# An antibody Fv against a Sulfurimonas periplasmic protein

The target was a periplasmic protein from Sulfurimonas: MRNIIISALLATALIAVDYSNMSIQELKNHRGGVAPEDKSAFKAAMKAKMQALSPEERKIEKEEMHAFKASILSTTPEKIAEFEAKMKSLTPERKNALKTKMSSLSMEEKFAFKTKMISMTSQELVQRADELIKEKQVQIK

The starting Fv (heavy chain H:, light chain L:, each numbered sequentially; unprefixed residues are the target's): VH: QVQLQQSGPELVRPGVSVKISCKGSGYFSSMSDIHWVKQSHAESLEWIGVIDPDSGTTNYNQKFKDKATMTVDISSSTAYLELARLTSEDSAIYYCARENWIIDAFDYWGQGTLVTVSS VL: DIVMTQTPKFLLVSAGDKVTITCKASQSIEEVLTWYQQKPGQSPKLLIYYAYIRYAGVPDRFTGSGYGTDFTFTISTVQAEDLAVYFCQQYYNGTATFGGGTKVEIK

This is the structural model for those sequences.
Amino acid sequence: MRNIIISALLATALIAVDYSNMSIQELKNHRGGVAPEDKSAFKAAMKAKMQALSPEERKIEKEEMHAFKASILSTTPEKIAEFEAKMKSLTPERKNALKTKMSSLSMEEKFAFKTKMISMTSQELVQRADELIKEKQVQIK
Amino acid sequence: QVQLQQSGPELVRPGVSVKISCKGSGYFSSMSDIHWVKQSHAESLEWIGVIDPDSGTTNYNQKFKDKATMTVDISSSTAYLELARLTSEDSAIYYCARENWIIDAFDYWGQGTLVTVSS
Amino acid sequence: DIVMTQTPKFLLVSAGDKVTITCKASQSIEEVLTWYQQKPGQSPKLLIYYAYIRYAGVPDRFTGSGYGTDFTFTISTVQAEDLAVYFCQQYYNGTATFGGGTKVEIK
Repeated sequence: MRNIIISALLATALIAVDYSNMSIQELKNHRGGVAPEDKSAFKAAMKAKMQALSPEERKIEKEEMHAFKASILSTTPEKIAEFEAKMKSLTPERKNALKTKMSSLSMEEKFAFKTKMISMTSQELVQRADELIKEKQVQIK
Repeated sequence: QVQLQQSGPELVRPGVSVKISCKGSGYFSSMSDIHWVKQSHAESLEWIGVIDPDSGTTNYNQKFKDKATMTVDISSSTAYLELARLTSEDSAIYYCARENWIIDAFDYWGQGTLVTVSS
Repeated sequence: DIVMTQTPKFLLVSAGDKVTITCKASQSIEEVLTWYQQKPGQSPKLLIYYAYIRYAGVPDRFTGSGYGTDFTFTISTVQAEDLAVYFCQQYYNGTATFGGGTKVEIK
């Protein structure tokens, strides 16, 4: 009984998050925290919830999603130029670490990542890049 | 302010190679990858490829892999596109463009270089 | 590999008309769809990125929408200076392809 209960609890703990039972709002709240292995399940759940809406409800949700993405990526040319200057001050290795991380992300994760980086100081960018370099070195070896 | 200045027009015979340049100012050597685009006529834009100016790493459109060679000279902030074994089908305007990786779009374009291949 | 099918190829309109241009991708590109304007004798200029976000300085008569495979670009009230060829472009996963372009002429 103890081994069976422990095995059942471990199996339950290993079950992936079931996004298909989440509401649209619950899915939106998980956007930045979806594990890499769960990305396709998350996308399928979001698509299914959007398709289940009436045409009127779907239009409203699309407009809200567009407004949210625009607010994340809406920035002035001045803020973009400030960010680019910070990136120019980084070593090639640090710049490459950030670009490589970006290319591995889903579109929703990319939006969150870009918005966070635009708000970072140069010191914070260096720290983030160095963390990514260390993570890559551990994974390779 | 970012500016991309391309080399002047080329009039060449079939079978030769041509090398065109794209000199950047401002943020050319920062994070911005450089793309090359071919325009054969007013309603035809074709992506040739992209080069990372820091590493020299390239990714080519398969269609142009045996035609085009992209390089960068960081010290002069200049990107180059070499086109080999030219034919009349290579006659076009060639643009360099900067990728803004915040917005994943080409926000600055060179003025274009006209290449004319005539017999 | 991703083919962008842009329609129509040509529009002749009067000032004040609404212009609608569509692009279809051969596979999902999510929202990584860009619209460029190229006026006669000029380089392309960025109008809209991520399907619906206007670039800085772009007038609000230019709008875009879409997700996945189907995208729409609209000029709500076309003006004489909008005479141009318009291109959609995908930049999904590090490769780019352009639509075939739409030439817009004003009577």

All structures and effects on binding were computed, and none has been tested experimentally.

## The heavy-chain loops and their light-chain neighbours

Round 1 introduced H:S30V and H:D54Q. Set against the parent, the best design so far, this variant was predicted to be an equivalent binder and was not kept. In CDR-H1, H:V30 lay against M87 and K95, giving up the serine's contact with K88 and its backbone hydrogen bond to K95. In CDR-H2, H:Q54 still touched K95 but had no charge for a salt bridge. New contacts, including a hydrogen bond from L:Y49 to the L73 backbone, may have offset the losses.

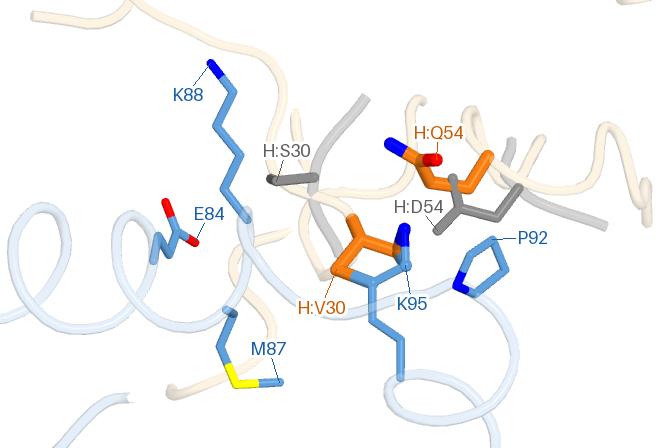
H:S30V and H:D54Q near M87, K88 and K95, with old side chains gray, new ones orange and target residues blue. Only one of the repeated predictions is pictured each time, with dashes for its possible hydrogen bonds; some don't hold up in repeat predictions, and the text doesn't count them.

In round 2, with H:D52Q, H:W101Y and L:Y50M, the modelled complex seemed more loosely bound. H:Q52 lost the salt bridge to K99. In CDR-H3, H:W101 had covered F83, M87, M102 and M117, whereas tyrosine reached only K99 and M102. In CDR-L2, L:M50 only grazed M107, losing L73, F111 and a hydrogen bond to K114. The binder also shifted, so no single loss could be blamed.

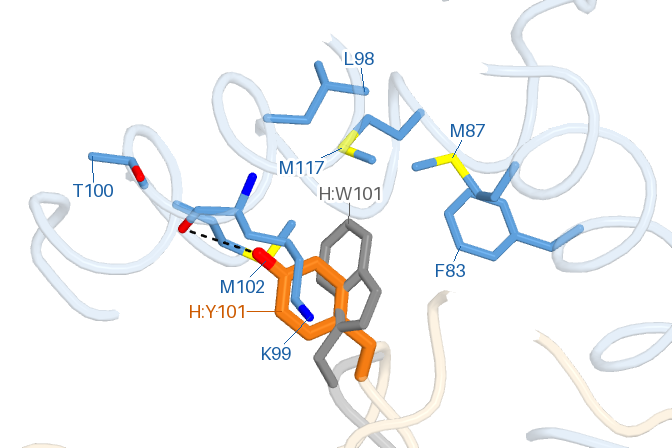
H:W101Y beside F83, M87, K99, M102 and M117.

The round 3 mutant, H:I102S with L:A56D, was expected to bind far less avidly than the parent. H:I102 had nestled against F83 and I118, its backbone hydrogen-bonded to K114, and L:A56 had rested on P77. The mutant could not be placed reliably, but putting polar groups against these nonpolar surfaces was a plausible cause.

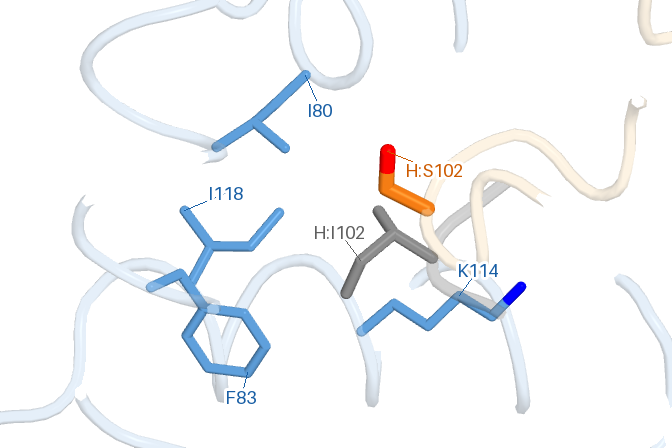
H:I102S with I80, F83, K114 and I118.

Round 4 combined H:M31D, L:E31D and L:Y52F, giving what was probably a worse binder by prediction. H:M31 had touched M87 and K99, and L:Y52 had touched H66. In CDR-L1, L:E31 had formed a salt bridge with K69 and lain against F111, which a shorter aspartate might struggle to do. No dependable binding arrangement emerged to test that idea.

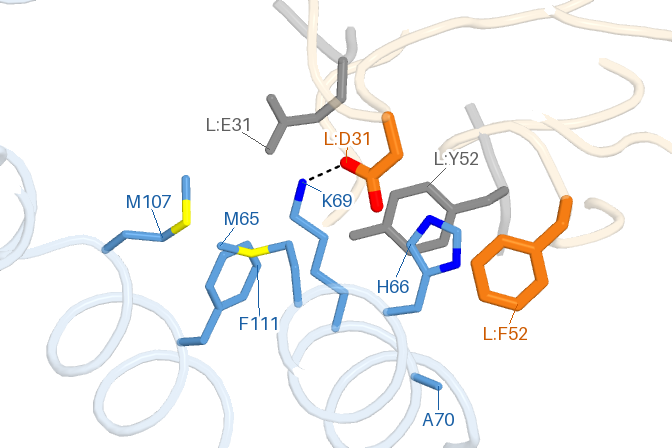
L:E31D and L:Y52F near H66, K69, A70 and F111.

Round 5 evaluated H:M31D with L:E30Y, which hurt predicted binding. L:Y30 met M107 as the glutamate had. H:D31, however, only brushed E84 and M87, while the H:D52 salt bridge to K99 and the H:S30 contact with K88 disappeared. An acid may have been poorly suited to a spot beside nonpolar M87 and acidic E84.

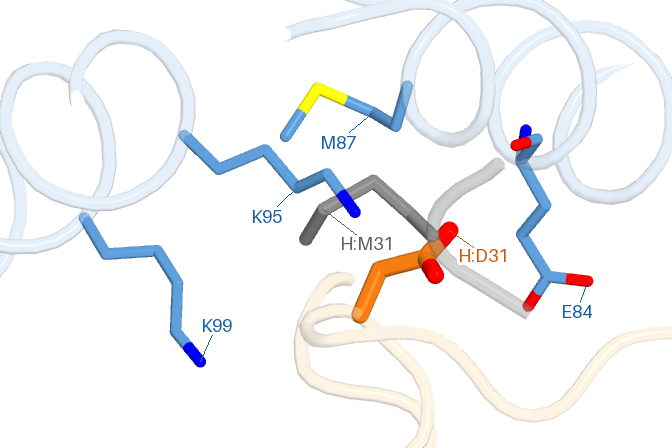
H:M31D among E84, M87, K95 and K99.

## The tip of CDR-H3

In round 6, introducing H:T57K and H:W101G was predicted to lower binding. H:T57 had made no steady contact, so suspicion fell on the glycine, which removed the side chain facing F83 and the methionines and could have made the loop floppier. The mutant's placement was too uncertain to confirm this.

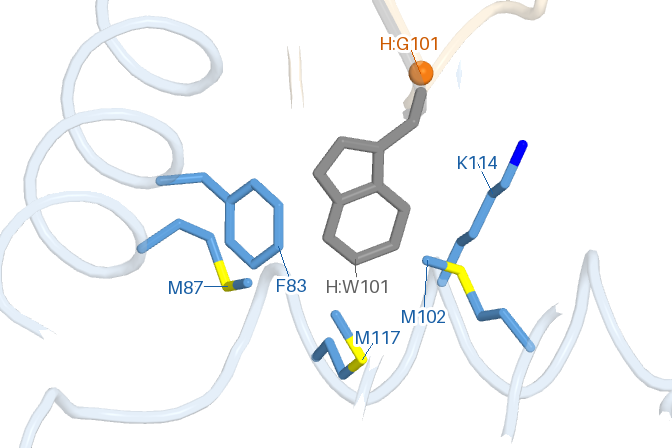
H:W101G facing F83, M87, M102, K114 and M117.

The round 7 variant, H:N100S with H:W101K, was computed to be about as good a binder as the parent, which stayed in place. H:S100, like the asparagine, hardly met the target. H:K101 lost the tryptophan's nonpolar contacts but kept its backbone hydrogen bond to K114, and L:Y49 gained one to the L73 backbone. Tryptophan thus appeared dispensable, though the contacts did not fully explain why losing it cost so little.

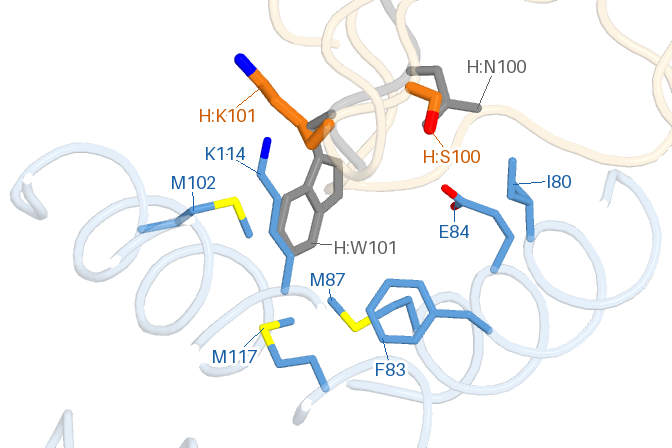
H:W101K and H:N100S near I80, F83, E84, M102 and K114.

## CDR-L2

With L:Y52W and L:I53D in round 8, the predicted complex seemed more loosely bound. L:Y52 had leaned on H66, and L:I53 on A70 and L73. The new complex was not modelled with confidence. A charge against those nonpolar residues could have been costly, as could the bulkier ring.

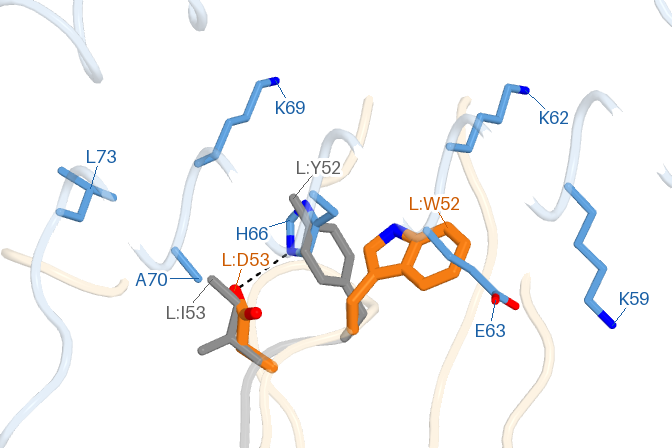
L:Y52W and L:I53D near H66, K69, A70 and L73.

The round 9 mutant carried H:S55T, L:Y52F and L:A56F. It was expected to bind more avidly and became the parent. L:F52 extended its contact from H66 to K69 and A70, while L:F56 reached beyond P77 to I80. H:T55 merely skimmed P92. Broader nonpolar contact by the rings was a reasonable explanation, although their contributions were not separated.

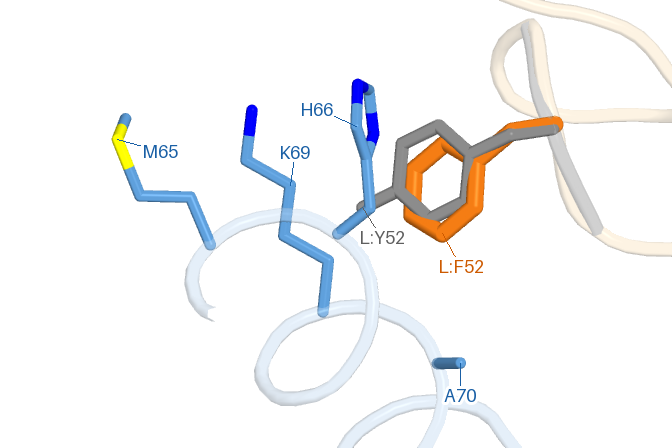
L:Y52F beside M65, H66, K69 and A70.

## The surface from I80 to K114

Round 10 paired H:M31G with H:I103L, probably a better binder according to the prediction, and both were carried forward. H:G31 traded methionine's side-chain contacts for a backbone hydrogen bond to K99, and H:S29 gained one to K95. Glycine may have let the loop approach these lysines without adding the charge that aspartate had brought. H:L103 also reached I80, where isoleucine had made no steady contact, and H:W101 picked up L98.

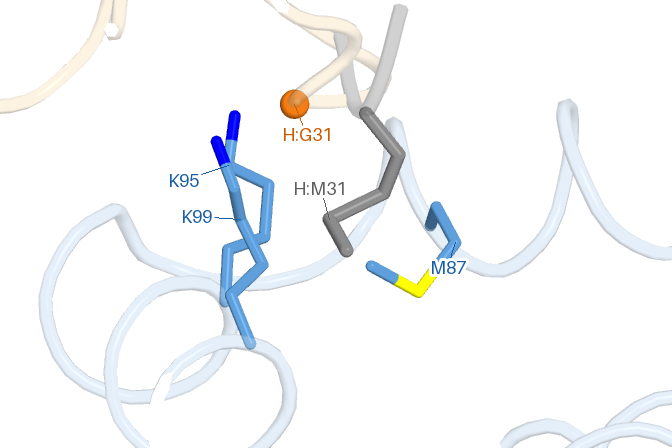
H:M31G near M87, K95 and K99.

Round 11 evaluated H:N100Y, H:W101F and L:F56A, which together hurt predicted binding. H:Y100 gained contact with I80 and F83. H:F101 kept F83, M102 and M117 but lost M87, L98 and K99. L:A56 only grazed the patch around P77 and no longer reached I80. The new tyrosine contacts apparently did not make up for the losses.

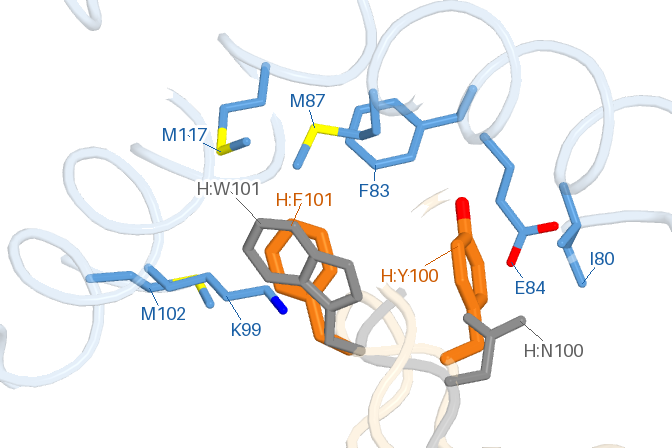
H:W101F and H:N100Y near I80, F83, M87, M102 and M117.

Introducing H:S30G, L:V32I and L:Y50F in round 12 was predicted to lower binding. Position H:30 remained marginal, and L:I32 kept valine's contact with M107. Without a hydroxyl, L:F50 could not hydrogen-bond to K114, and it also left M107. That suggested a role for the tyrosine, but the H:G31 hydrogen bond to K99 vanished too.

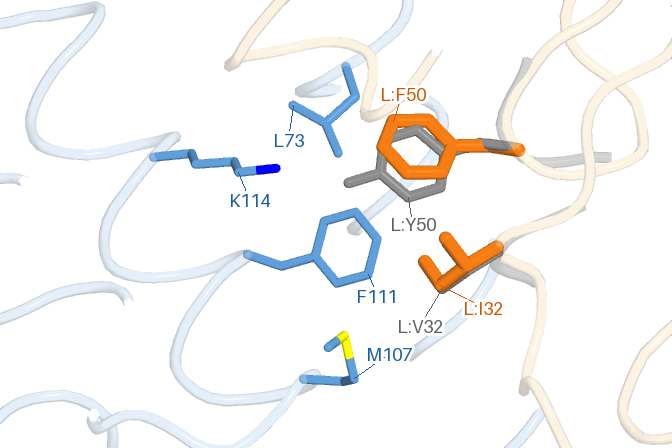
L:Y50F and L:V32I with L73, M107, F111 and K114.

The round 13 variant, with H:T57K, H:W101F and H:D104E, was predicted to be a stronger binder and became the parent. H:D104 had formed a salt bridge with K114; the longer glutamate bridged to K110 as well and lay along K114. H:F101 retained F83, K99, M102 and M117 but lost its backbone hydrogen bond, and H:K57 made no steady contact. The glutamate's reach was the likeliest benefit, though it was not tested alone. H:W101F had now appeared in both a weaker and a stronger predicted binder, so its companions evidently mattered.

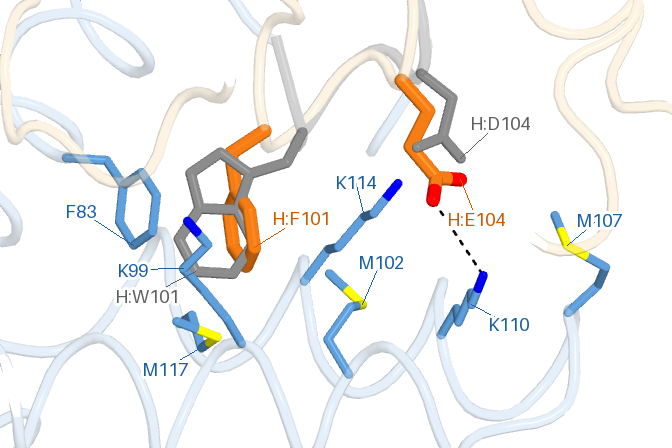
H:W101F and H:D104E with F83, M102, K110, K114 and M117.

## The rim of the interface

With H:N100S and L:A96F in round 14, the modelled complex seemed just as tightly bound, and the parent was retained. H:S100 only brushed E84, and position L:96 in CDR-L3 made no steady contact before or after. As in round 7, serine seemed tolerable at H:100.

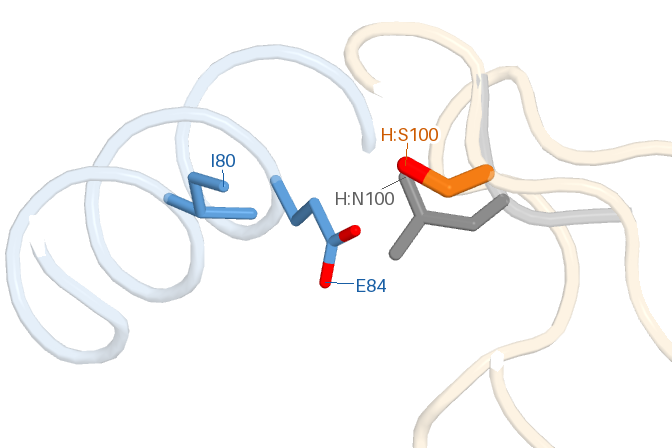
H:N100S beside I80 and E84.

The round 15 mutant, with L:V32K, L:F56A and L:G94Y, was expected to bind less avidly than the parent. L:K32 still met M107 but brought a positive charge close to K110. L:A56 kept only P77, where phenylalanine had also covered T75, T76 and I80, and L:Y94 scarcely reached S103. Repulsion and lost coverage could both have contributed, the latter echoing round 11.

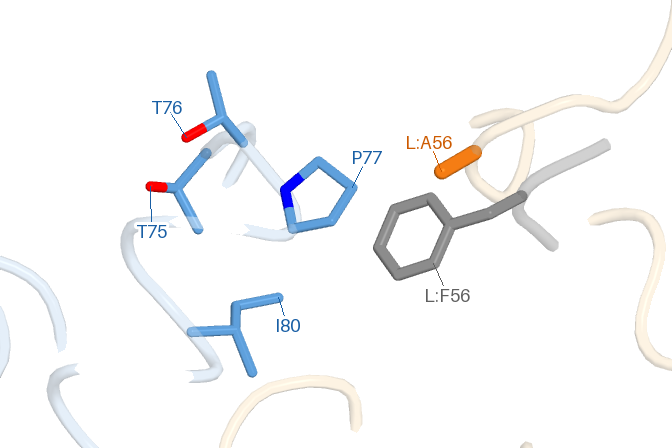
L:F56A against T75, T76, P77 and I80.

Round 16 joined H:S30Q with L:I53A, and the prediction pointed to a far worse binder. H:Q30 met K88 where serine had met E84. L:I53 had no steady contact in this parent, and alanine only skimmed I72. The whole binder shifted, losing the H:S29 hydrogen bond to K95 and the L:E31 contact with F111. The local changes did not readily explain so large a drop.

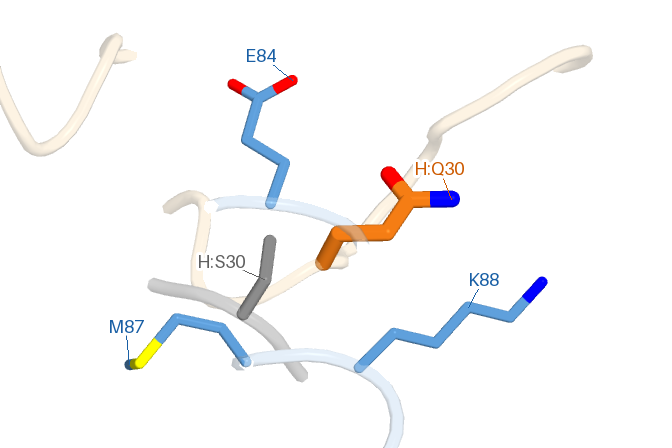
H:S30Q near E84, M87 and K88.

Round 17 evaluated H:G26Y with L:F52L, which neither helped nor hurt predicted binding and was not kept. Glycine had only grazed K88, whereas H:Y26 lay against it and made a backbone hydrogen bond. L:L52 touched H66 and A67, where the parent's phenylalanine no longer had steady contact. Extra contacts at the rim thus brought no clear predicted gain.

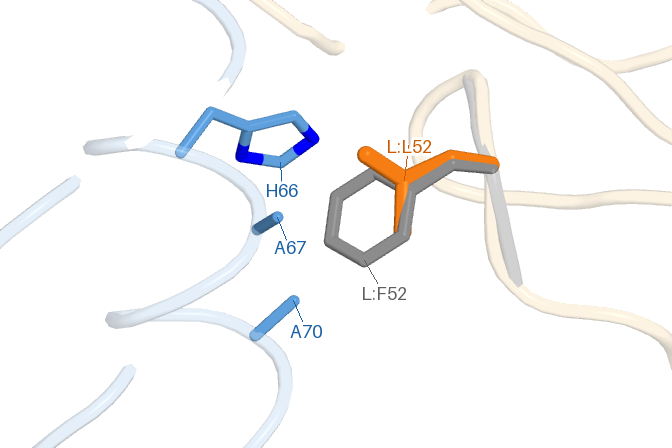
L:F52L near H66, A67 and A70, with the old binder overlaid on the new pose.

## The interface as a whole

The best design came from round 13 and carried H:M31G, H:S55T, H:T57K, H:W101F, H:I103L, H:D104E, L:Y52F and L:A56F. It was predicted to bind far better than the start, with moderate confidence in the modelled interface.

Its sequence was: VH: QVQLQQSGPELVRPGVSVKISCKGSGYFSSGSDIHWVKQSHAESLEWIGVIDPDTGKTNYNQKFKDKATMTVDISSSTAYLELARLTSEDSAIYYCARENFILEAFDYWGQGTLVTVSS VL: DIVMTQTPKFLLVSAGDKVTITCKASQSIEEVLTWYQQKPGQSPKLLIYYAFIRYFGVPDRFTGSGYGTDFTFTISTVQAEDLAVYFCQQYYNGTATFGGGTKVEIK

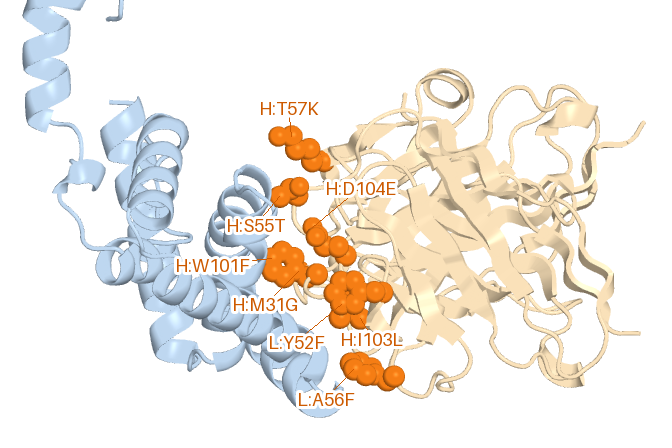
The final complex, with the target pale blue, the binder pale orange and side chains differing from the start as orange spheres.

The predictions favored a nonpolar centre, with H:F101, H:I102 and H:L103 covering I80, F83, M102, M117 and I118, although H:101 tolerated lysine in one variant. They also favored an aromatic ring at L:56 over P77 and I80, and tyrosine at L:50 against M107 and F111, hydrogen-bonded to K114.

Around that centre, the preferred designs met the target's lysines with acids: H:D33 and H:D52 at K99, L:E31 at K69, and a long H:E104 at K110 and K114. The H:D54 bridge to K95 appeared more expendable. H:R98 paired with E84, and glycine at H:31 accompanied backbone hydrogen bonds to K95 and K99.

Because replacements were always tested in groups, the warnings remained inferences. The predictions argued against aspartate at H:31, L:53 or L:56, serine at H:102, a positive charge at L:32 beside K110, and trimming the rings at L:50 or L:56.